Mutating an antibody Fv against a Deinococcus nuclease

The target was a nuclease from Deinococcus, possibly just one domain of it: MMALLMFRRALLVSLLLSSPALAQSSGVSGRLLFFNDECSFMLDLGLNTPSSSLGGKLSGVKCKEGAAAAVRKLITKDARVQFKVTKVSSYPEGTLTFRNQDIADWLVSKKLAVRGS

The starting antibody Fv was: VH: EVQLQESGPSLVKPSQTLSLTCSVTGDSITSDQSSWIRKFPGNKLEYMGYINLLGIKNYHPSLKSRISITRDTSKNQHYLQLSSVTTEDTATYYCANGNGEYWGEGTLVTVSA VL: DIVLTQSPATLSVTPGDSVSLSCRASQSVEPMLHWYQQKSHESPRLLIKYADERISGIPSRFSGSGSGTDFTLSINSVETEDFGMYFCQQSFLNPRTFGGGTKLEIK

The two are predicted to dock like this:
């Protein structure tokens, strides 16, 4: 039964690569409605129904003047971003990702933000 | 289809607590923001506050000492409590989702001695 | 608080007229400016979100425009069912606030 043995070996390798820990939630997706020079932003979470907006802030960085303009140039009104919440106080804080680009990292690379807050 | 309906008393005496319920069908209240808005005589609207999909609350500063917005996700309901009411709190009270794309029918609450 | 000033307070028109309703904010709220219609004895109905995005099911004669502090709701060829109150609302900062409204009435 060569085909059955090879199928079981392939299934075992697939299960090891697909562990539940690697399938963890990546947060929420939305349109970037605005982004300001204080690293604060608003998302439109509109899926297929009337939408709600969610405000948030980038974690671990402090934005400089010009950050808003740079982000708006990179991310157009209709583009979707991913927001992963890492801390909640009076507002959510976390990471914002556009097409696999961490926005905080990108802003730091442009000298439009500094690490630490 | 999402539907919202307010329920509660239509008459409340001064100094009492106004308690209203919003019953939601057609979607989970955890998938959107739940809001309370009131309309005063004279067509003035006030955004009283909300609880967002993460459970974060925000209240109008003029109401912050008297207002509570809560929810029960198992009943798919959210609630408004407004304490120490006066005749100035006479209004039509609405619940709404998100940015107000779905509204309840509204309930007139009169505060009168 | 962000103050929204709507003008005119009342607008009297004949069906078929085209009109513009103004909403001015005390500071920039772009794009978080929304337009509602409320007819007598009805709940408010959202018409336009985010300044210019018409809600599904709203007739194409309604359109929104503007940026920063100055926003406009336009109604091309007003129909008899369009009479009522119109409110702008901002969700840029808390507390969220409404304008004082514009009454659209038959001349």
């Amino acid at each position: 039964m060569m085909a059955l043995l090879m199928f079981r070996r392939a299934l075992l390798v697939s299960l090891l690569l697909s562990s539940p820990a690697l399938a963890q939630s990546s947060g929420v997706s939305g349109r970037l409605l605005f982004f300001n020079d204080e690293c604060s932003f608003m998302l439109d979470l509109g899926l297929n129904t009337p939408s709600s907006s969610l405000g948030g802030k980038l974690s671990g960085v402090k934005c400089k003047e010009g950050a808003a303009a740079a982000v708006r140039k990179l991310i157009t009104k209709d583009a979707r971003v991913q927001f992963k919440v890492t801390k909640v106080s009076s507002y959510p804080e976390g990471t914002l990702t556009f097409r696999n680009q961490d926005i905080a990292d990108w802003l730091v690379s442009k000298k439009l933000a500094v690490r630490g807050s | 289809e999402v539907q919202l309906q307010e329920s509660g008393p239509s008459l409340v005496k001064p100094s009492q607590t106004l308690s209203l319920t919003c019953s939601v069908t057609g979607d989970s209240i955890t998938s959107d923001q739940s809001s309370w808005i009131r309309k005063f005589p004279g067509n003035k609207l006030e955004y009283m506050g909300y609880i967002n999909l993460l459970g974060i609350k925000n209240y109008h500063p003029s109401l912050k000492s008297r207002i509570s917005i809560t929810r029960d996700t198992s009943k798919n309901q959210h609630y408004l409590q407004l304490s120490s009411v006066t005749t100035e709190d006479t209004a039509t009270y609405y619940c709404a989702n998100g940015n107000g794309e779905y509204w309840g029918e509204g309930t007139l609450v009169t505060v009168s001695a | 608080d962000i103050v929204l000033t709507q003008s005119p307070a009342t607008l009297s028109v004949t069906p078929g007229d085209s009109v513009s309703l103004s909403c001015r904010a005390s500071q920039s709220v772009e794009p978080m400016l929304h337009w509602y219609q409320q007819k007598s004895h009805e709940s408010p109905r959202l018409l336009i979100k985010y300044a210019d995005e018409r809600i599904s099911g709203i007739p194409s004669r309604f359109s929104g425009s503007g940026s920063g502090t100055d926003f406009t709701l336009s109604i091309n060829s007003v129909e008899t069912e369009d009479f009522g109150m119109y409110f702008c609302q901002q969700s840029f900062l808390n507390p969220r606030t409404f304008g004082g409204g514009t009454k659209l009435e038959i001349k």

H: and L: mark the antibody's heavy and light chains, each numbered sequentially, and residues without a prefix belong to the target. All structures and outcomes here were computed, not measured, with binding judged from the modelled interfaces.

Let's look at the site. At the start, CDR-H1 and CDR-H3 met the target's P50–S52 loop, while CDR-H2 lay against L45, L54, V88, Y91 and P92. The light chain covered the strand residues L33, F34 and M42, and formed salt bridges from L:D52 to K77 and from L:E53 to R31. Each candidate was compared with the parent, meaning the best design up to that point.

1. With H:D32N, in CDR-H1, predicted binding was stronger. The aspartate had hydrogen-bonded to S52, whereas the asparagine rested against P50, and H:N99 gained a hydrogen bond to S51. A neutral amide may sit more comfortably than a charge beside that proline. This candidate became the parent.

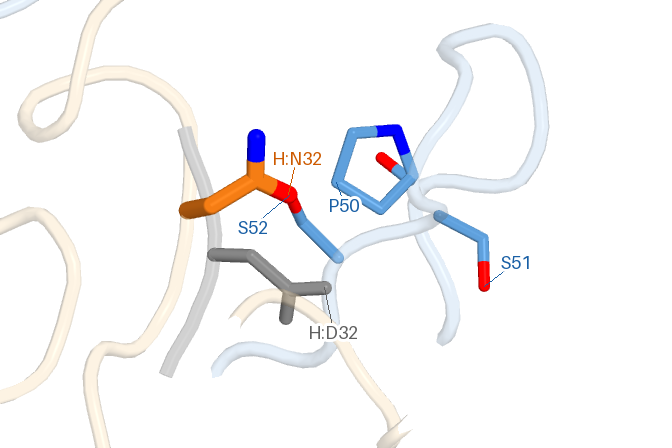
H:D32N near P50, S51 and S52, with the old side chain gray, the new one orange and target residues blue. These views use one predicted model apiece and draw its polar contacts as dashes; the text goes by what most predictions agree on, which may be fewer bonds.

2. H:K57I, in CDR-H2, left predicted affinity essentially unchanged. Neither lysine nor isoleucine made lasting contact with the target, which probably explains why trading a charge for a hydrocarbon mattered so little. The parent stayed.

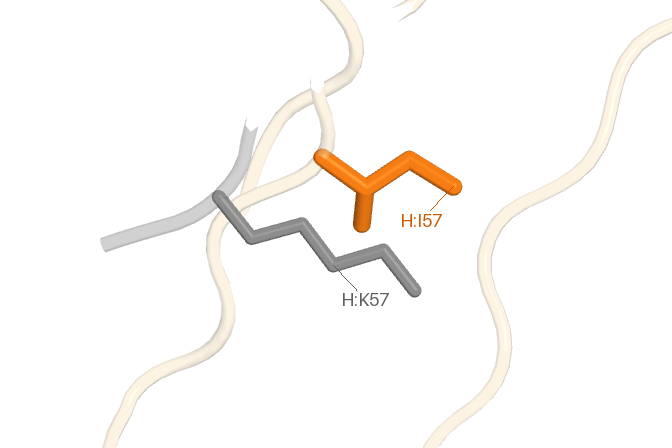
H:K57I, with no target residue close enough to draw.

3. H:N99L/L:Y50R came out far behind in the prediction and was dropped. In the parent, H:N99 of CDR-H3 hydrogen-bonded to S51 and S53, and L:Y50 of CDR-L2 lay against L33 and D44. The candidate could not be reliably placed on the target. Leucine has no side-chain hydrogen bonds to offer, and arginine would bring positive charge near R31, but we cannot divide the blame.

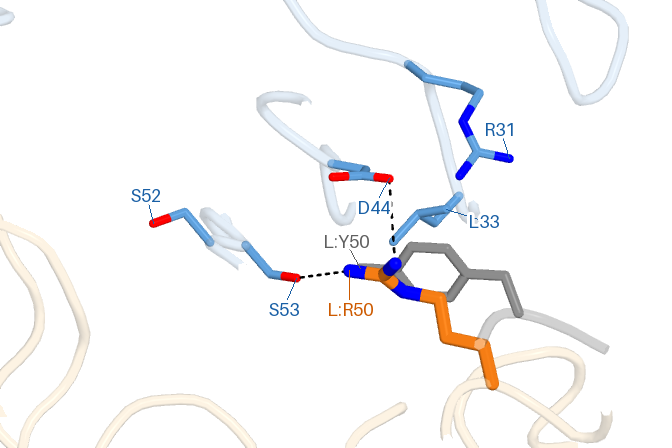
L:Y50R with R31, L33, D44, S52 and S53.

4. For L:R54L, the prediction hardly moved. This CDR-L2 position had no persistent target contact before or after, so the arginine's charge apparently contributed little. The mutation was not kept.

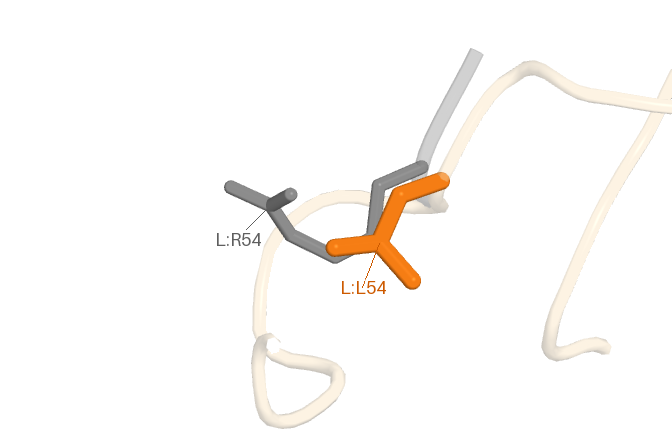
L:R54L, with no target residue in drawing range.

5. Predicted affinity fell with H:E101M, in CDR-H3. The glutamate had hydrogen-bonded to both the backbone and the side chain of S51. Methionine kept only the contact with P50, and H:N99 lost its bonds to S51 too. This part of the loop seemed to need a good hydrogen-bond acceptor, and the glutamate remained.

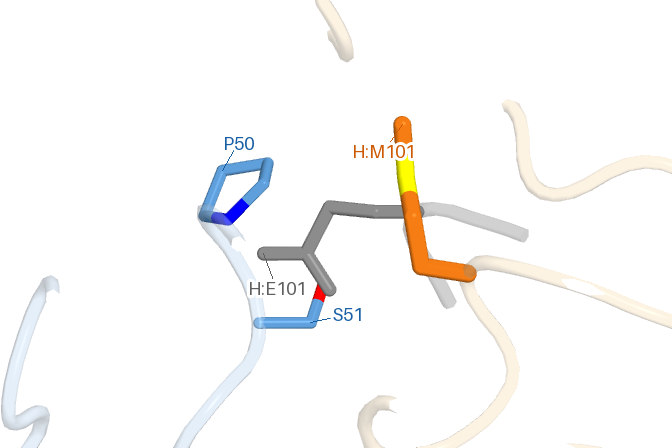
H:E101M beside P50 and S51.

6. H:S31P/H:I56Y came out about level with the parent and was set aside. Proline in CDR-H1 gave up a backbone hydrogen bond to S52. In CDR-H2, tyrosine kept the isoleucine's contact with V88 but exchanged P92 for S89 and S90. The binder shifted, H:L54 reached P20, and H:N99 lost its backbone bond to S51. Gains and losses may have cancelled.

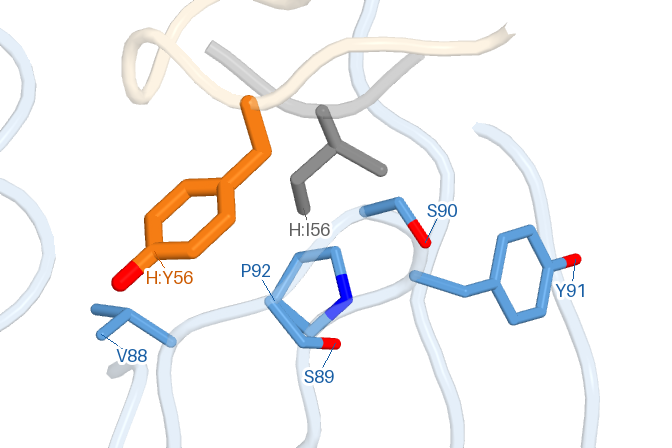
H:I56Y with the target stretch from V88 to P92.

7. H:L54A/L:M32T was computed to be highly unfavorable. H:L54 of CDR-H2 had nestled against the target's L22, L54 and P92, while L:M32 of CDR-L1 covered L33, F34 and M42. With both shortened, no trustworthy binding arrangement emerged. Lost hydrophobic contact is a likely cause, though either mutation could have dominated. Both were discarded.

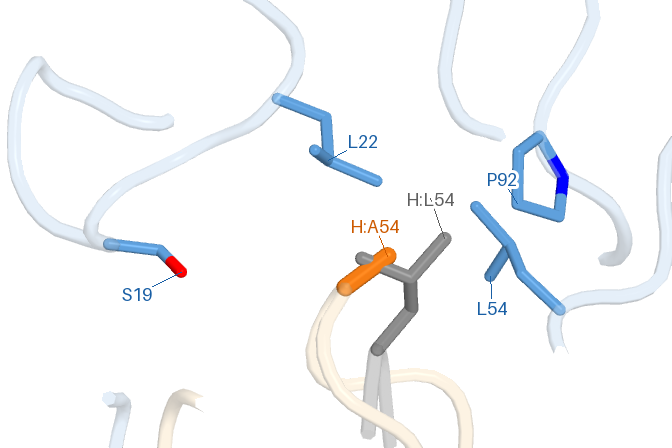
H:L54A with the target's S19, L22, L54 and P92.

8. L:P31Y, in CDR-L1, made predicted binding weaker. Tyrosine kept the proline's contact with L33 and even added a hydrogen bond to its backbone. But the binder moved, separating H:N99 from S53 and loosening H:E101 against S51. The local gain may have cost more across the interface, and the proline stayed.

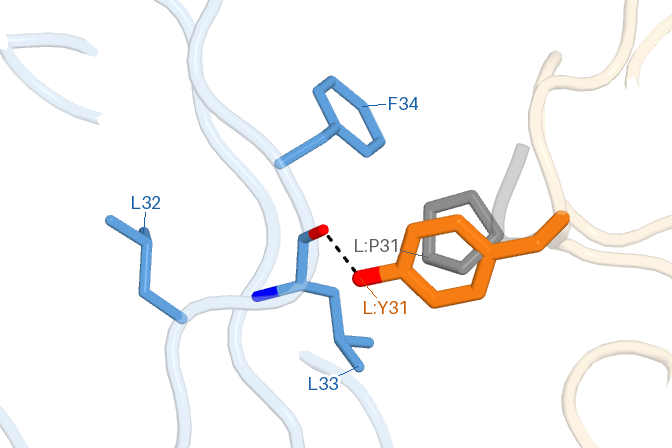
L:P31Y next to L32, L33 and F34.

9. Predicted affinity rose with H:N58H/L:F92Y. In CDR-H2, histidine grazed S90, where asparagine had made no consistent contact. In CDR-L3, tyrosine lay against F34 just as phenylalanine had. H:N99 actually lost a hydrogen bond to S51, so the contacts don't readily explain the gain, and neither mutation can take sole credit. Both went into the new parent.

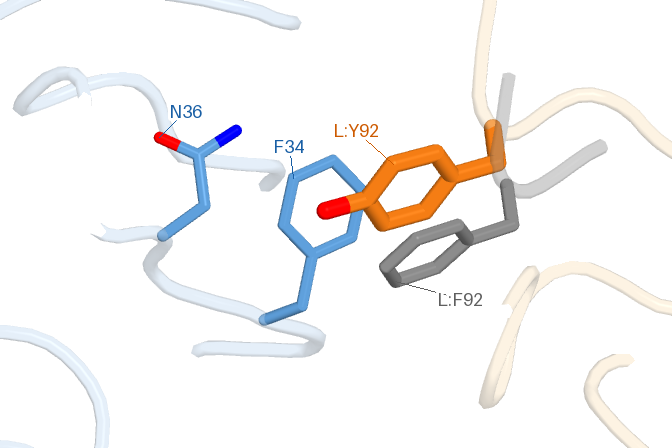
L:F92Y beside F34 and N36.

10. H:N99D came out ahead in the prediction. In this parent the asparagine only brushed S51, S52 and S53. Aspartate settled against S52, made a backbone-to-backbone hydrogen bond with S51, and bonded to the backbone and side chain of S53, although H:E101 eased away from S51. A short carboxylate plausibly suits a loop so rich in hydroxyl and amide donors. This became the parent.

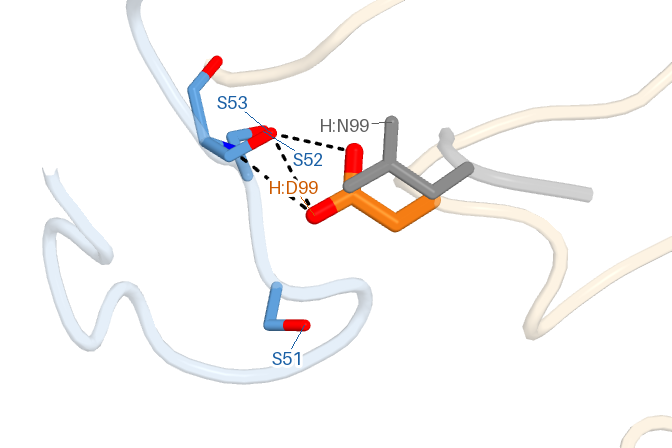
H:N99D with S51, S52 and S53.

11. L:L93S made no real difference to predicted binding. Although it was next to L:Y92 in CDR-L3, neither leucine nor serine engaged the target in any sustained way, and the parent was retained.

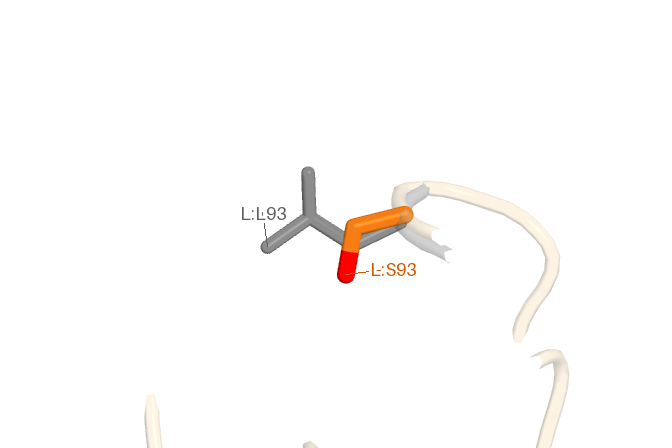
L:L93S, with no target residue near enough to show.

12. H:Q33I, in CDR-H1, was computed to be roughly neutral. Glutamine had skimmed S52, and the isoleucine hydrogen-bonded to it through its own backbone. Such a bond needs no particular side chain, and it brought no evident benefit. Glutamine stayed.

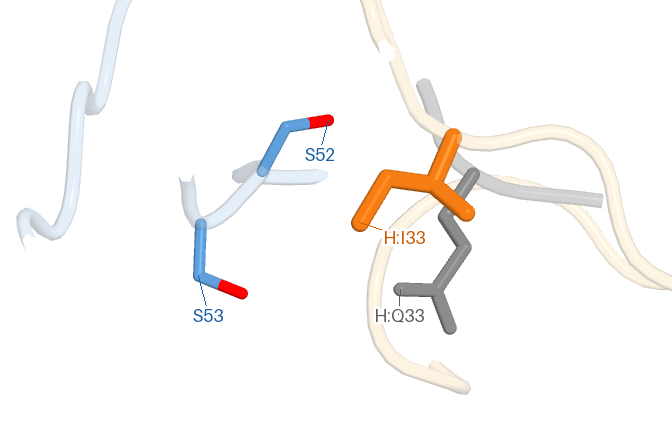
H:Q33I near S52 and S53.

13. With H:H58Y, predicted affinity held about steady. The histidine's faint contact with S90 disappeared, as did the contact between H:I56 and Y91. That suggests neither was essential, but the mutation offered no advantage and was not adopted.

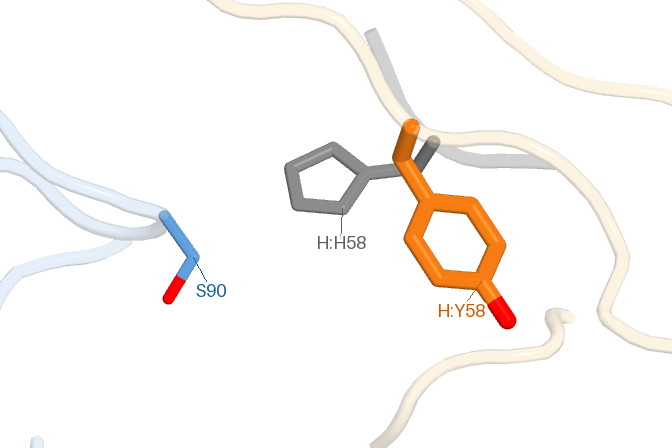
H:H58Y near S90.

14. H:D99Y decreased predicted affinity. Tyrosine lay along all three serines and hydrogen-bonded to S52 and S53, but lacked the aspartate's backbone-to-backbone bond with S51. Plenty of contact was evidently not enough, and the compact, charged group may simply have fitted this loop better. Aspartate was kept.

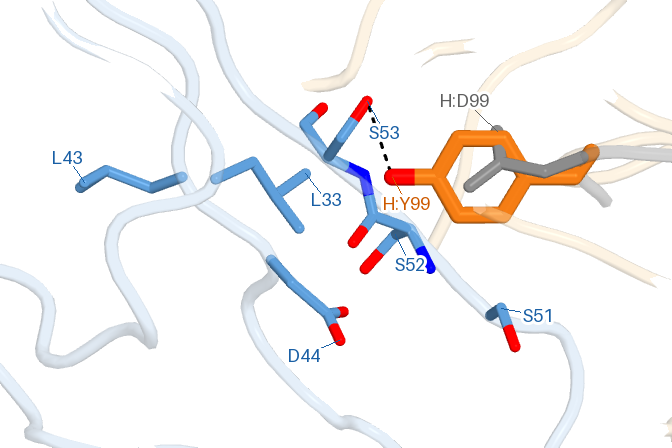
H:D99Y with S51, S52, S53 and nearby L33, L43 and D44.

15. Predicted binding was much weaker for H:L54R, which was rejected. Leucine had sat against the target's L54 and P92, and with arginine the model found no convincing way to dock. This time the position changed alone, so we can infer that a long, charged side chain suits this hydrophobic patch poorly.

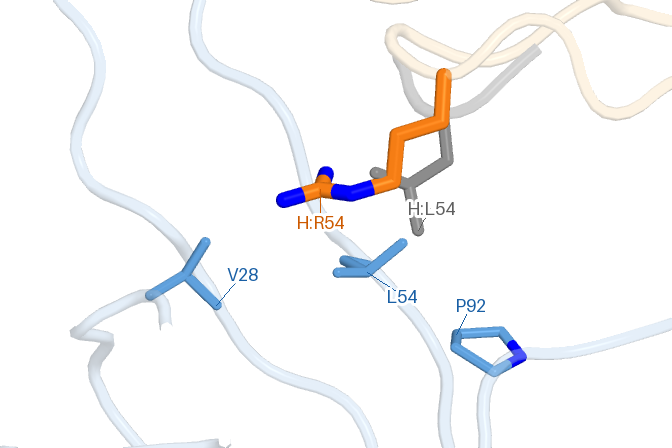
H:L54R laid onto the parent's pose, with the target's V28, L54 and P92.

16. H:Q33I/L:L93S finished about even with the parent in the prediction. The isoleucine made only glancing contact with S52 and S53, much as glutamine had with S52, and light-chain position 93 again stayed clear of the target. Two individually neutral mutations were neutral together, and neither was carried forward.

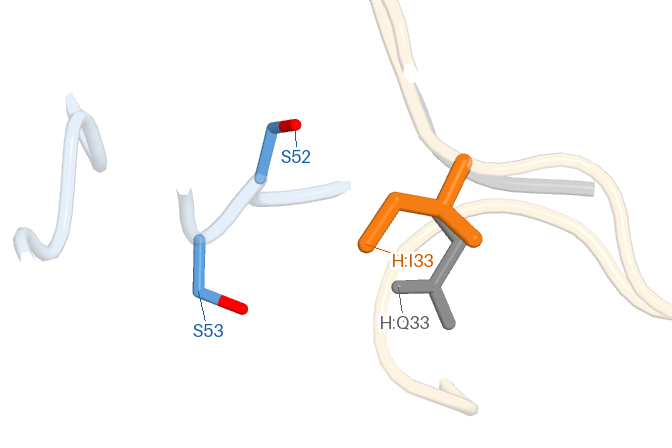
H:Q33I with S52 and S53.

17. Predicted affinity fell sharply with H:D99S/L:S91L. Serine at H:99 bonded to the S51 backbone but lost the aspartate's hold on S52 and S53. Leucine in CDR-L3 only grazed M42, like the serine before it. Elsewhere, H:N32 gained a bond to S52 and L:E30 met F34, while L:P31 left L33 and F34. Losing S53 may have mattered, but so may the added light-chain bulk. The parent stood.

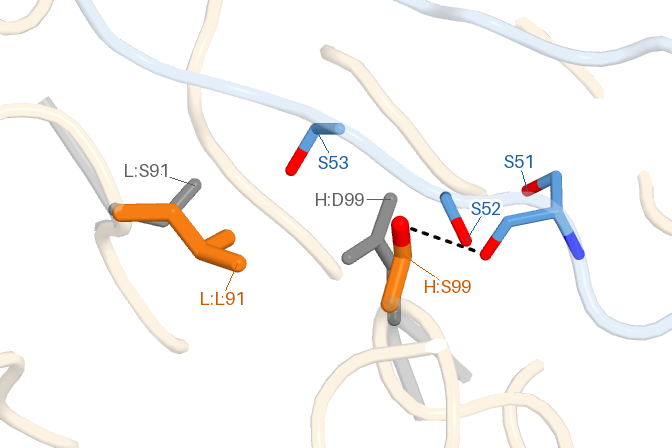
H:D99S/L:S91L with S51, S52 and S53.

18. H:E101D left predicted binding much as it was. The shorter acid kept the contact with P50 and the hydrogen bond to S51, and added a bond to the S51 backbone, while H:D99 drew closer to that serine. Either carboxylate seemed able to serve here, and the glutamate was retained.

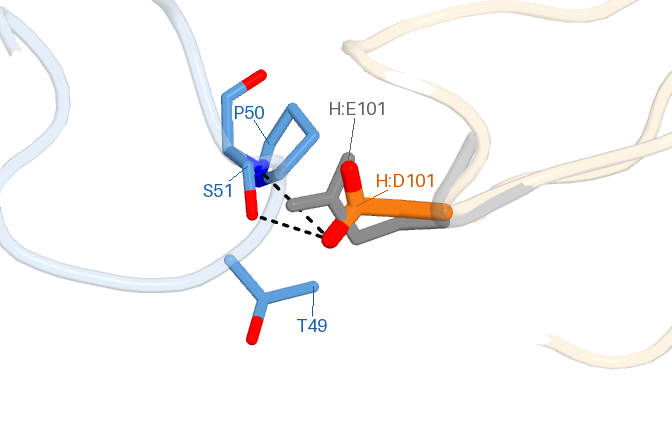
H:E101D with T49, P50 and S51, the old binder laid onto the new pose.

The best design overall was therefore candidate 10, carrying H:D32N/H:N58H/H:N99D/L:F92Y. Its predicted binding was far stronger than that of the starting Fv, and its interface was modelled with confidence.

Its sequence was: VH: EVQLQESGPSLVKPSQTLSLTCSVTGDSITSNQSSWIRKFPGNKLEYMGYINLLGIKHYHPSLKSRISITRDTSKNQHYLQLSSVTTEDTATYYCANGDGEYWGEGTLVTVSA VL: DIVLTQSPATLSVTPGDSVSLSCRASQSVEPMLHWYQQKSHESPRLLIKYADERISGIPSRFSGSGSGTDFTLSINSVETEDFGMYFCQQSYLNPRTFGGGTKLEIK

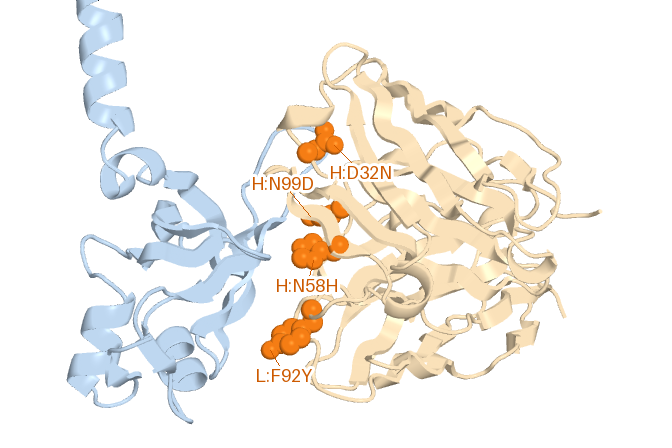
The final complex, with the target pale blue, the binder pale orange and the side chains that differ from the start as orange spheres.

So what does this target want? At the P50–S53 loop, the predictions favored carboxylates that could accept hydrogen bonds: aspartate at H:99, and glutamate or aspartate at H:101. Beside P50 they preferred neutral asparagine to aspartate at H:32.

Around that polar center, they favored keeping the hydrophobic contacts, most clearly leucine at H:54 against the target's L54 and P92. The best design also kept L:P31, L:M32, L:Y50 and an aromatic ring at L:92 over the L33, F34 and M42 surface, though of these only the proline was tested alone. H:H58 and L:Y92 helped as a pair. The salt bridges to R31 and K77 persisted but were never directly tested.

The predictions argued against arginine at H:54, methionine at H:101, and tyrosine at H:99 or L:31, even where a larger residue made new contacts. Mutations at H:33, H:57, L:54 and L:93, on the fringe of the interface or beyond it, offered little either way.